Annotating the mutations in a minibinder against beta-phosphoglucomutase

The starting design was a 71-residue minibinder, modelled with two helices lying against bacterial beta-phosphoglucomutase. All structures here were computer-generated, and every effect on binding was predicted from those models rather than measured.

Target sequence: MKEYQAYLFDMDGTLVNSEPLKGMALAQACNDYGAKVDFNIYKEVMGESWPVVTGHFFHQAGISPELAEFNTYFRAHYEALLAKQLELNEGAKEYLLALKQQGKICGVVSSAATWMVENILQSLDLNDMFDVVITQEHVTKHKPDPEAYFLALEHLNLDADSTVIFEDSAAGVAAGVETGCDVVAIHHEFNGKNDLSGAILQIDRYQQVNELSGTL

Starting design: DDDDLSEEFLEYMLQLAEYYKRKMRRSGGSGRDEGVSIFASRIRLFLRNNGFDDDDEAAELLEELLEELRQ

Folding the sequences together gives this model.
């Protein structure tokens, strides 16, 4: 990788291990209706829209719930799992600290709601790591639309040429590529169905950025 | 008693149908008629549980979606 001034990170699956937890919460919400589902079926639809994700689980569970009630159960389970099991992805904290020590600009660009992002950052002691935080409420068009990434660039008054984006989803990679930024994709257990081919580099853990690129 | 689909629920249904259309095309069509039948059963029950079981617009939408899935 070349040297960049700004480093923008997706949060779920990119900085934090939340995607398996989301699958678990979906399965637990199905269980509230008496249906057992293997949470690993989430691997088939990770990165798809909420109707697709929930519809996949409903189909596999053989249930047809009221959506508002299902979403309430899901949210309660997901919040509980995040409180107990959320961790940074391997090497992420060390990478962020190194970037900060070099005077680099760091940002978060997440499709999650503001309250969720703030909760996660506080729980992981990352409140002071980021110069910009873009969340669901800040935009009207969501990934794969590039709006959120353009908004981050605008707030930072930076060009795409000086910025790299980290993502784990097909939608996120597409959004990032459309801005003209270089994109690094993070591979993990749950995103195997996502097309990451627009990324200039694919890694399993953050230590590999130095090993593969010769640059930070 | 709701006679009309909410705009939000309609969008939900259209995204779900588009996903199943893609999935069935990728699988090569094996078990396609069975998959469409299961989808239809789920959607009818889903409409009922979300208050749209007597909605003529919902029934028409379902028939359009099923017709697309069979192609």
């Amino acid at each position: 990788m070349k040297e960049y001034q700004a480093y923008l990170f997706d949060m779920d699956g990119t900085l934090v291990n939340s995607e398996p937890l989301k699958g678990m919460a979906l399965a637990q919400a199905c269980n509230d209706y008496g249906a057992k589902v293997d949470f690993n079926i989430y691997k088939e639809v990770m990165g798809e829209s909420w109707p697709v994700v929930t519809g996949h689980f409903f189909h596999q569970a053989g249930i047809s719930p009221e959506l508002a009630e299902f979403n309430t159960y899901f949210r309660a389970h997901y919040e509980a799992l995040l409180a107990k099991q959320l961790e940074l992805n391997e090497g992420a904290k060390e990478y962020l600290l190194a970037l900060k020590q070099q005077g680099k600009i760091c940002g978060v660009v997440s499709s999650a709601a503001t309250w969720m992002v703030e909760n996660i950052l506080q729980s992981l002691d990352l409140n002071d790591m980021f110069d910009v935080v873009i969340t669901q409420e800040h935009v009207t068009k969501h990934k794969p639309d590039p709006e959120a990434y353009f908004l981050a660039l605008e707030h930072l008054n930076l060009d795409a040429d000086s910025t790299v984006i980290f993502e784990d989803s097909a939608a996120g990679v597409a959004a990032g590529v459309e801005t003209g930024c270089d994109v690094v994709a993070i591979h993990h257990e749950f995103n195997g169905k996502n097309d990451l081919s627009g990324a200039i580099l694919q890694i399993d853990r953050y230590q590999q950025v130095n090993e593969l690129s010769g640059t930070l | 008693d709701d006679d009309d689909l909410s705009e939000e629920f309609l969008e939900y249904m259209l995204q779900l149908a588009e996903y199943y259309k893609r999935k069935m095309r990728r699988s090569g069509g094996s078990g396609r008629d069975e998959g469409v039948s299961i989808f239809a059963s789920r959607i009818r029950l889903f409409l009922r549980n979300n208050g749209f079981d007597d909605d003529d617009e919902a029934a028409e939408l379902l028939e359009e979606l099923l017709e697309e899935l069979r192609q």

On the binder's first helix, F9 rested against target L67, while Y12 touched P51 and L67 and hydrogen-bonded to T54. Binder Q15 lay against target P51 and hydrogen-bonded to S49, Y19 contacted V45 and V52, and R22 formed a salt bridge with E48.

On the second helix, binder I38 met target H59, L45 met S64, and F46 sat among F58, S64 and L67. Binder N49 and N50 hydrogen-bonded to the backbone of a target loop, the former at S64 and the latter at P65 and L67. Each mutant was compared with the baseline, meaning the best design up to that point.

1. Q15E+L45N was predicted to boost binding. On the first helix, E15 kept the glutamine's hydrogen bond to target S49 and its contact with P51, now with a negative charge. On the second, N45 only grazed target S64, where leucine had rested. Binder Y19 gained a contact and a hydrogen bond with target H56, while R22 lost its salt bridge to E48 and I38 left H59. A carboxylate is a good acceptor for a serine hydroxyl, and asparagine may suit a polar loop, but neither mutation could be credited alone. The pair was carried forward as the new baseline.

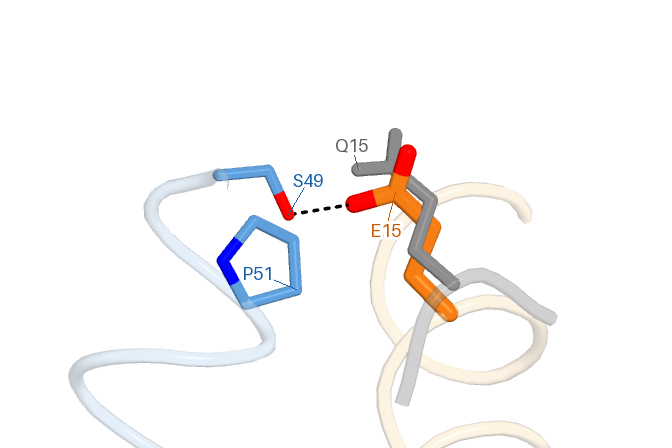
Q15E is shown near target S49 and P51, with the old side chain in gray, the new one in orange and target residues in blue. These views use one predicted model apiece and draw its polar contacts as dashes; the text follows the consensus of the predictions, so the two can differ.

2. Y19M underperformed by a wide margin in silico. Binder Y19 had reached from the first helix across target V52, G55 and H56, hydrogen-bonding to the histidine. With methionine there, the binder could not be placed reliably, so no new contacts could be read. A flexible chain was presumably a poor substitute for a broad, rigid ring with a polar tip. The baseline kept tyrosine.

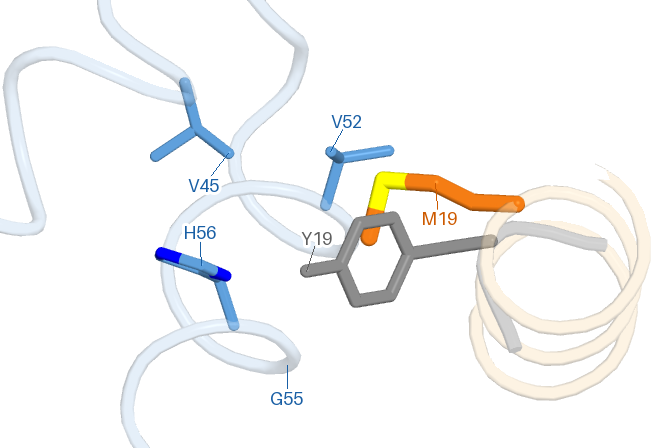
Y19M is laid onto the earlier design's pose, with target V45, V52, G55 and H56.

3. R42Y was expected to reduce affinity. In the second helix, R42 had lain against target G62 and shared a backbone hydrogen bond with S64. Tyrosine gave these up and leaned on target F58, while binder R22 regained its salt bridge with E48. The aromatic contact apparently did not make up for arginine's reach, flexibility or charge, and the mutation was dropped.

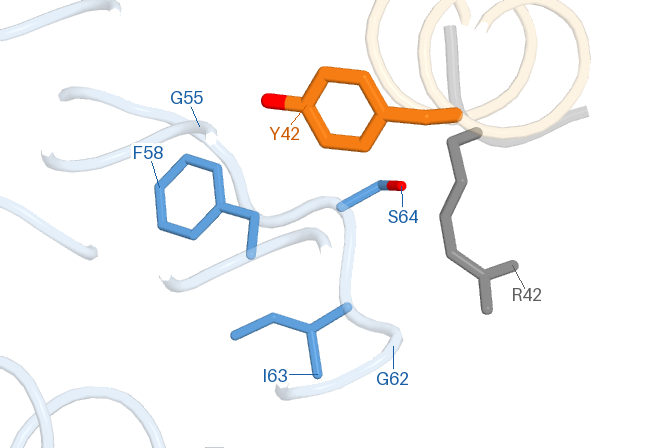
R42Y appears with target G55, F58, G62, I63 and S64.

4. With E15M, predicted binding diminished sharply. Binder E15 had hydrogen-bonded to target S49 while lying against P51, and the mutant gave no dependable binding arrangement. Methionine is of similar length but lacks the polar end shared by glutamate and the original glutamine, which suggested that this spot preferred a polar side chain. E15 stayed.

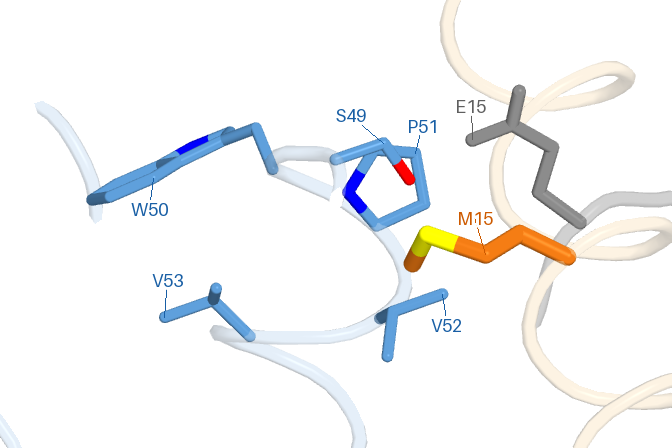
E15M is overlaid on the earlier design's pose beside target S49, W50, P51, V52 and V53.

5. Y12W+N49G underperformed in silico. Binder W12 retained tyrosine's contacts with target P51 and L67 and its hydrogen bond to T54, and it added contacts with G55 and F58 and a hydrogen bond to the P51 backbone. G49 lost the asparagine's hydrogen bond to the target S64 backbone and only brushed that residue. The binder also shifted: E8 reached target L67, R42 reached G55, L16 left G55, and Y19 traded H56 for E48. The larger ring touched more of the target without the design improving, although this comparison could not separate the two mutations. The baseline was unchanged.

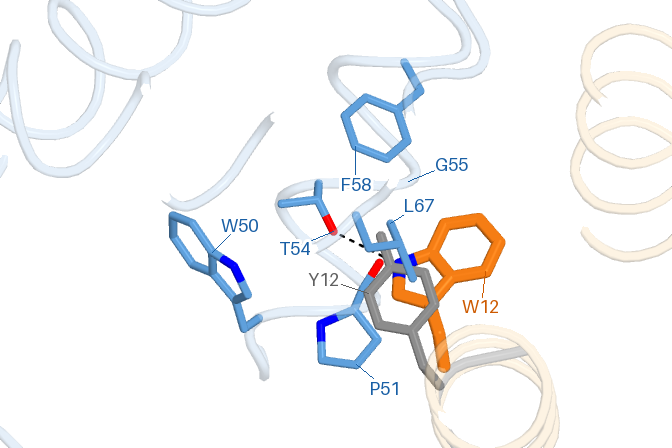
Y12W is drawn among target W50, P51, T54, G55, F58 and L67.

6. For Y19L, a large reduction in affinity was expected. The tyrosine's contacts with target V52, G55 and H56 gave way to a model with no trustworthy placement of the binder. Leucine is hydrophobic, but it is shorter than tyrosine and neither flat nor able to hydrogen-bond through its side chain. Together with the methionine result, this implied that hydrophobicity alone was not enough at binder position 19. Y19 was retained.

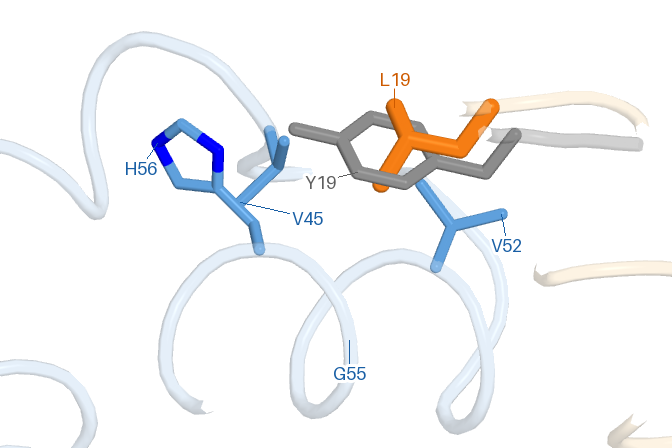
Y19L is superimposed on the earlier design's pose, alongside target V45, V52, G55 and H56.

7. E15H+F46Y was predicted to diminish binding greatly. Binder E15 had engaged target S49 and P51, and F46 had sat against F58, S64 and L67. The mutant's position on the target was too uncertain to interpret. Histidine changed the shape and charge at one end of the interface, while tyrosine added a hydroxyl to a largely nonpolar contact at the other. Either could have been responsible, and neither was kept.

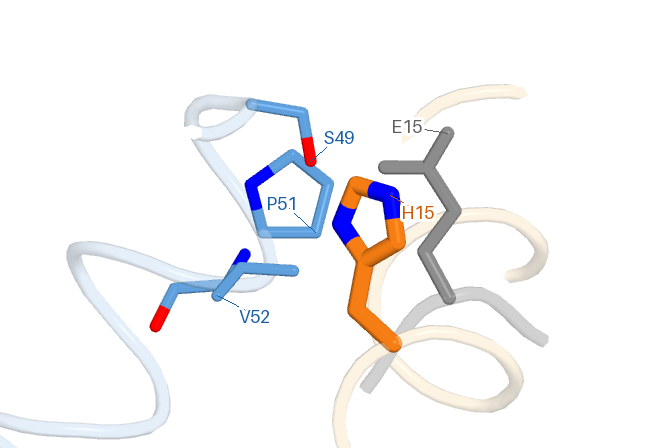
E15H is placed on the earlier design's pose, next to target S49, P51 and V52.

8. R42T+F46N heavily underperformed the baseline in silico. These residues sat one turn apart on the binder's second helix, R42 against target G62 and S64, and F46 against F58, S64 and L67. No credible arrangement emerged for the mutant. Two short polar side chains may have left this face of the helix unable to fill the space against the target, though their separate effects were unknown. Both mutations were discarded.

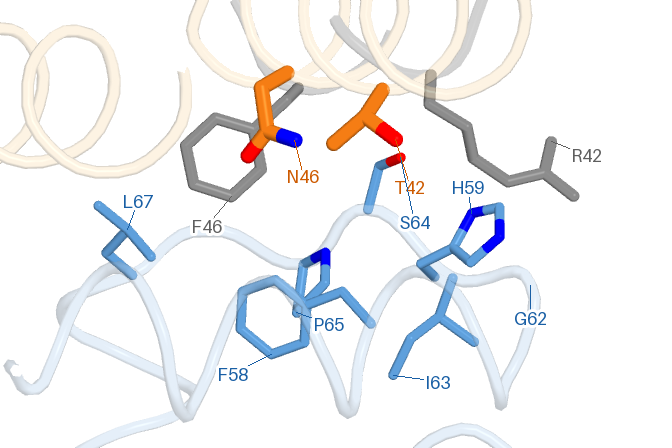
F46N and R42T are shown with target F58, H59, G62, I63, S64, P65 and L67.

9. F46Y on its own was expected to reduce affinity severely. Phenylalanine had nestled against target F58, S64 and L67, whereas the tyrosine mutant could not be positioned with any certainty. The only chemical difference was a hydroxyl, which may have crowded the site or been buried without a partner. This mutation was therefore enough to account for the result of mutant 7, leaving the effect of E15H unresolved. The baseline kept F46.

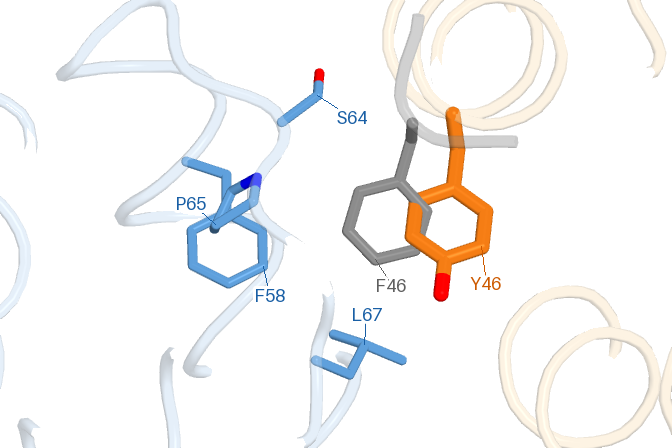
F46Y is seen beside target F58, S64, P65 and L67.

10. N49G was predicted to boost binding substantially. Binder N49 had hydrogen-bonded to the backbone of target S64, whereas G49 formed a backbone-to-backbone hydrogen bond with E66. The binder shifted, moving L16 from target G55 onto P51 and V52, and Y19 from H56 toward E48. Glycine has no side chain and can adopt backbone angles that other residues disfavor, which may have let the end of the second helix fit the target loop more closely. The tyrosine's hydrogen bond to H56 was evidently dispensable in this arrangement. The result also pointed to Y12W as the liability in mutant 5, at least alongside G49. N49G joined the baseline.

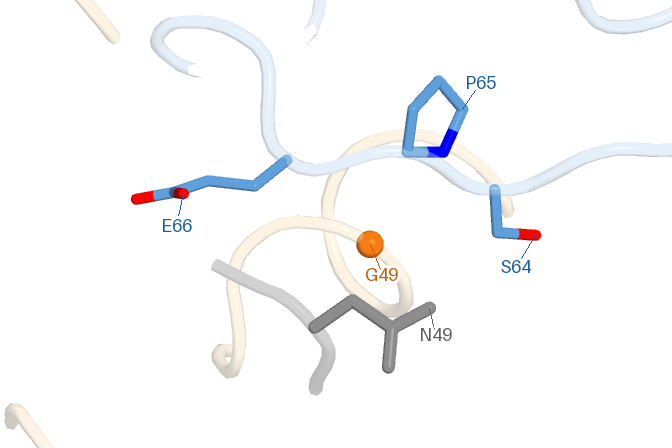
N49G is shown by target S64, P65 and E66.

11. Y19F+R42H underperformed drastically in silico. In the shifted baseline, binder Y19 lay against target E48 and V52, and R42 against G55 and H59. The mutant yielded no reliable model of the complex. Phenylalanine preserved the ring but removed the hydroxyl, while histidine shortened the reach of position 42 and would be mostly uncharged. Because they came together, the result did not establish that the Y19 hydroxyl was needed. Neither mutation was adopted.

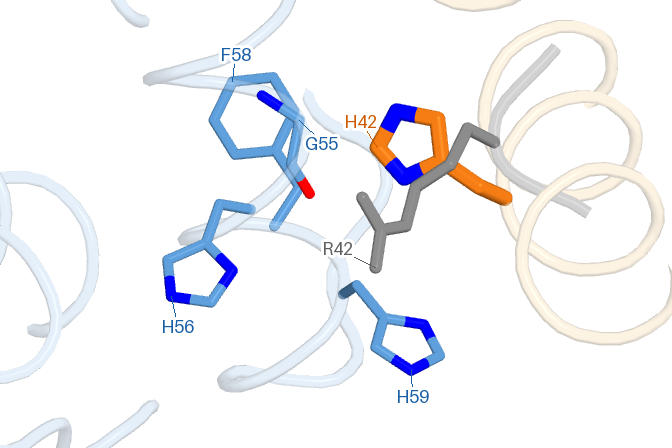
R42H is drawn with target G55, H56, F58 and H59.

12. L16I left predicted binding about the same. On the first helix, leucine had touched target P51 and V52, while isoleucine touched only P51, and binder E15 lost its hydrogen bond to S49. The position seemed to tolerate a differently branched hydrophobic residue of the same size. The result also cautioned against explaining the preference at position 15 by that hydrogen bond alone. L16 remained in the baseline.

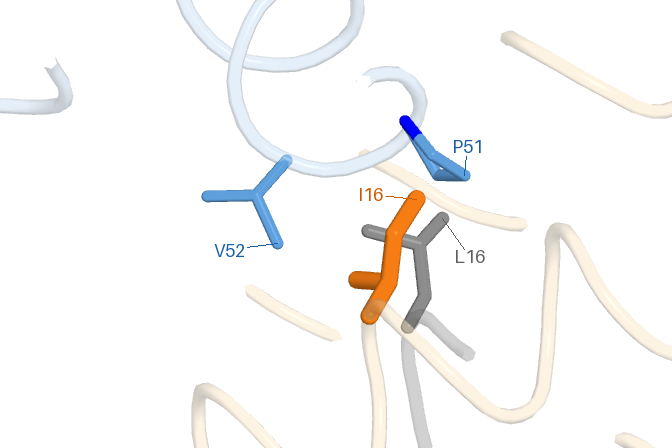
L16I appears next to target P51 and V52.

13. R26E was expected to enhance affinity. Neither arginine nor glutamate at this position, late in the binder's first helix, made a persistent contact with the target, so the contacts did not explain the gain. Reversing a charge near binder R22, K23 and R25 might have eased repulsion within the helix, but that was conjecture. The mutation was carried into the baseline.

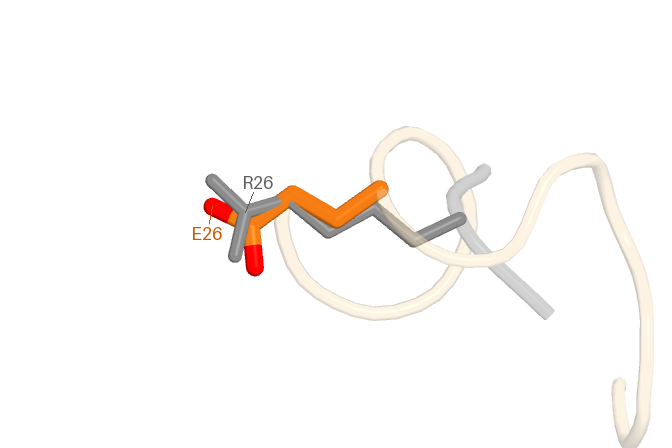
R26E is shown with no target residue close enough to be drawn.

14. R48L was predicted to diminish binding. Near the end of the binder's second helix, arginine had hydrogen-bonded to target S64, and leucine merely rested against that residue. The target loop here is polar and includes the acidic E66, so a long, positively charged side chain may have suited it better than a nonpolar one. The baseline retained R48.

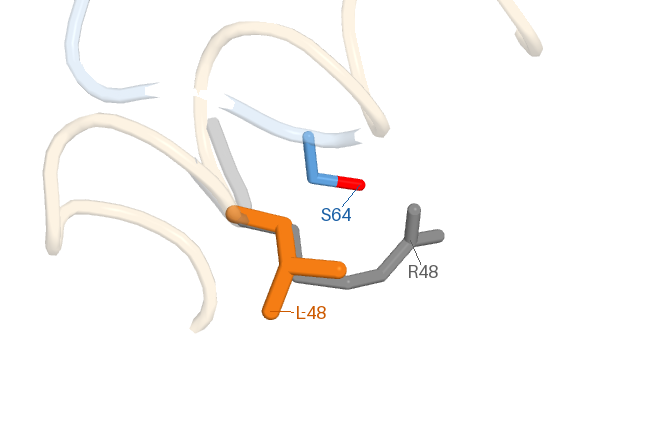
R48L is shown beside target S64.

15. R48K performed about as well as the baseline in silico. Like leucine, lysine touched target S64 without reproducing the arginine's hydrogen bond. Loss of that bond was thus unlikely to be the whole reason for the leucine result, and the length or positive charge shared by lysine and arginine probably mattered more. With no gain to carry forward, R48 stayed.

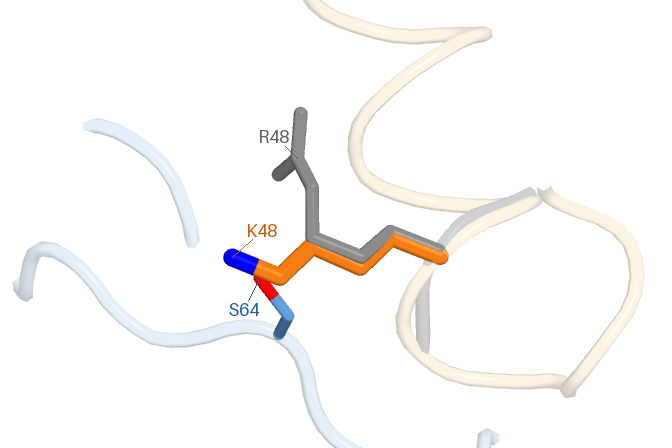
R48K is drawn next to target S64.

16. Expected affinity was essentially unchanged by E11Q. Position 11, on the binder's first helix, had no lasting contact with the target as either glutamate or glutamine. Removing the charge while preserving size and polarity seemed to matter little there, and E11 was left in place.

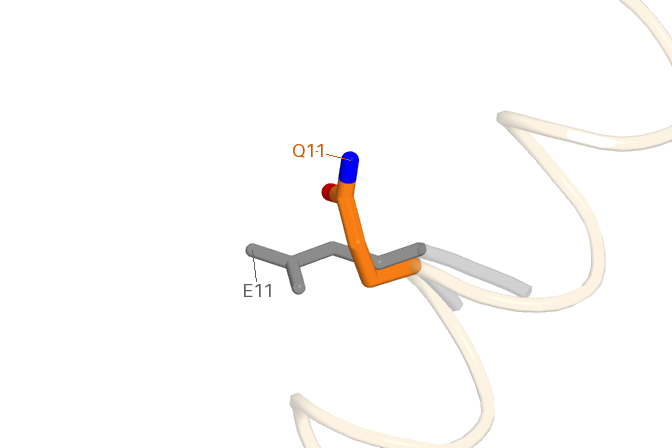
E11Q is shown without target residues, none being near enough to draw.

17. D3S+R42S underperformed in silico. Position 3, in the binder's N-terminal loop, made no sustained target contact before or after. In the current baseline, R42 lay against target G55 and H59, hydrogen-bonding to the G55 backbone and to H59. Serine kept the interactions with G55 but lost those with H59, which instead touched binder I38 and hydrogen-bonded to S41. Binder Y12 also gained a hydrogen bond to the G55 backbone. The loss of arginine's reach was a plausible cause, consistent with R42Y, but a contribution from D3S could not be excluded. Both were set aside.

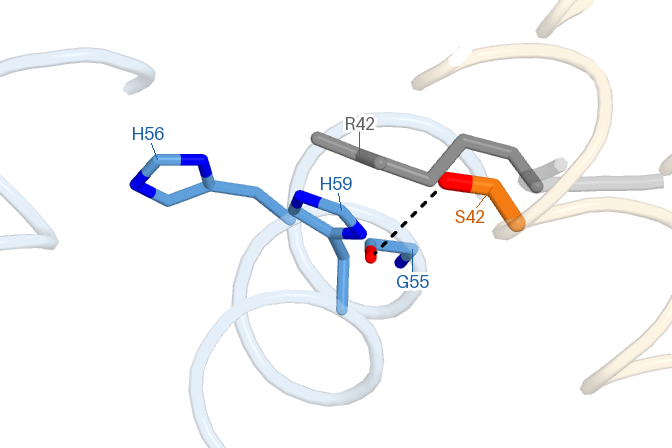
R42S is shown with target G55, H56 and H59.

The best design overall was mutant 13, carrying Q15E+R26E+L45N+N49G. It far outperformed the starting design in silico, and its interface was modelled with confidence.

Final design: DDDDLSEEFLEYMLELAEYYKRKMRESGGSGRDEGVSIFASRIRNFLRGNGFDDDDEAAELLEELLEELRQ

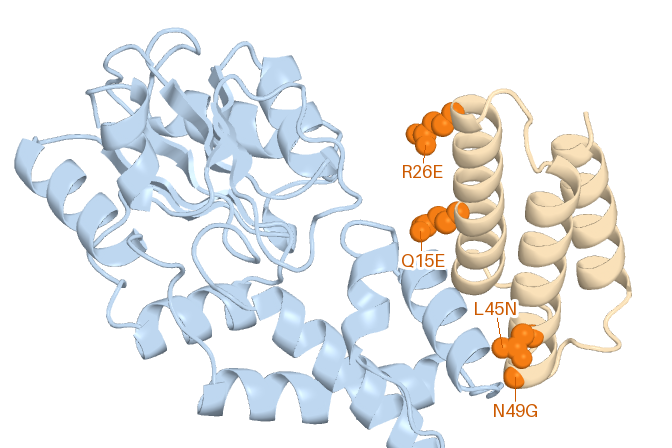
The whole final complex is shown with the target in pale blue, the binder in pale orange and the side chains that differ from the start as orange spheres.

For this target, the predictions favored a binder that covered the helical surface from P51 to H59 and engaged the loops on either side. On the binder's first helix, that meant Y12 against target P51 and L67, hydrogen-bonding to T54 and the P51 backbone, and a polar residue such as E15 beside S49. It also meant leucine or isoleucine at position 16 against target P51, and Y19 over E48 and V52. Binder R22 added a salt bridge to target E48, although an improved intermediate had lacked it.

On the second helix, the models favored the long R42 against target G55 and H59, the nonpolar ring of F46 against L67, and arginine or lysine at position 48 near S64. Binder N45 hydrogen-bonded to target S64 and the I63 backbone, and N50 to the L67 backbone. Glycine at position 49 was the clearest single gain, and glutamate was preferred to arginine at position 26 despite lying outside the interface.

The predictions argued against methionine at binder position 15, aliphatic replacements for Y19, tyrosine at 42 or 46, leucine at 48 and, alongside G49, tryptophan at 12. Shorter residues at 42 and asparagine at 46 also fared poorly, though only ever in combination with another mutation.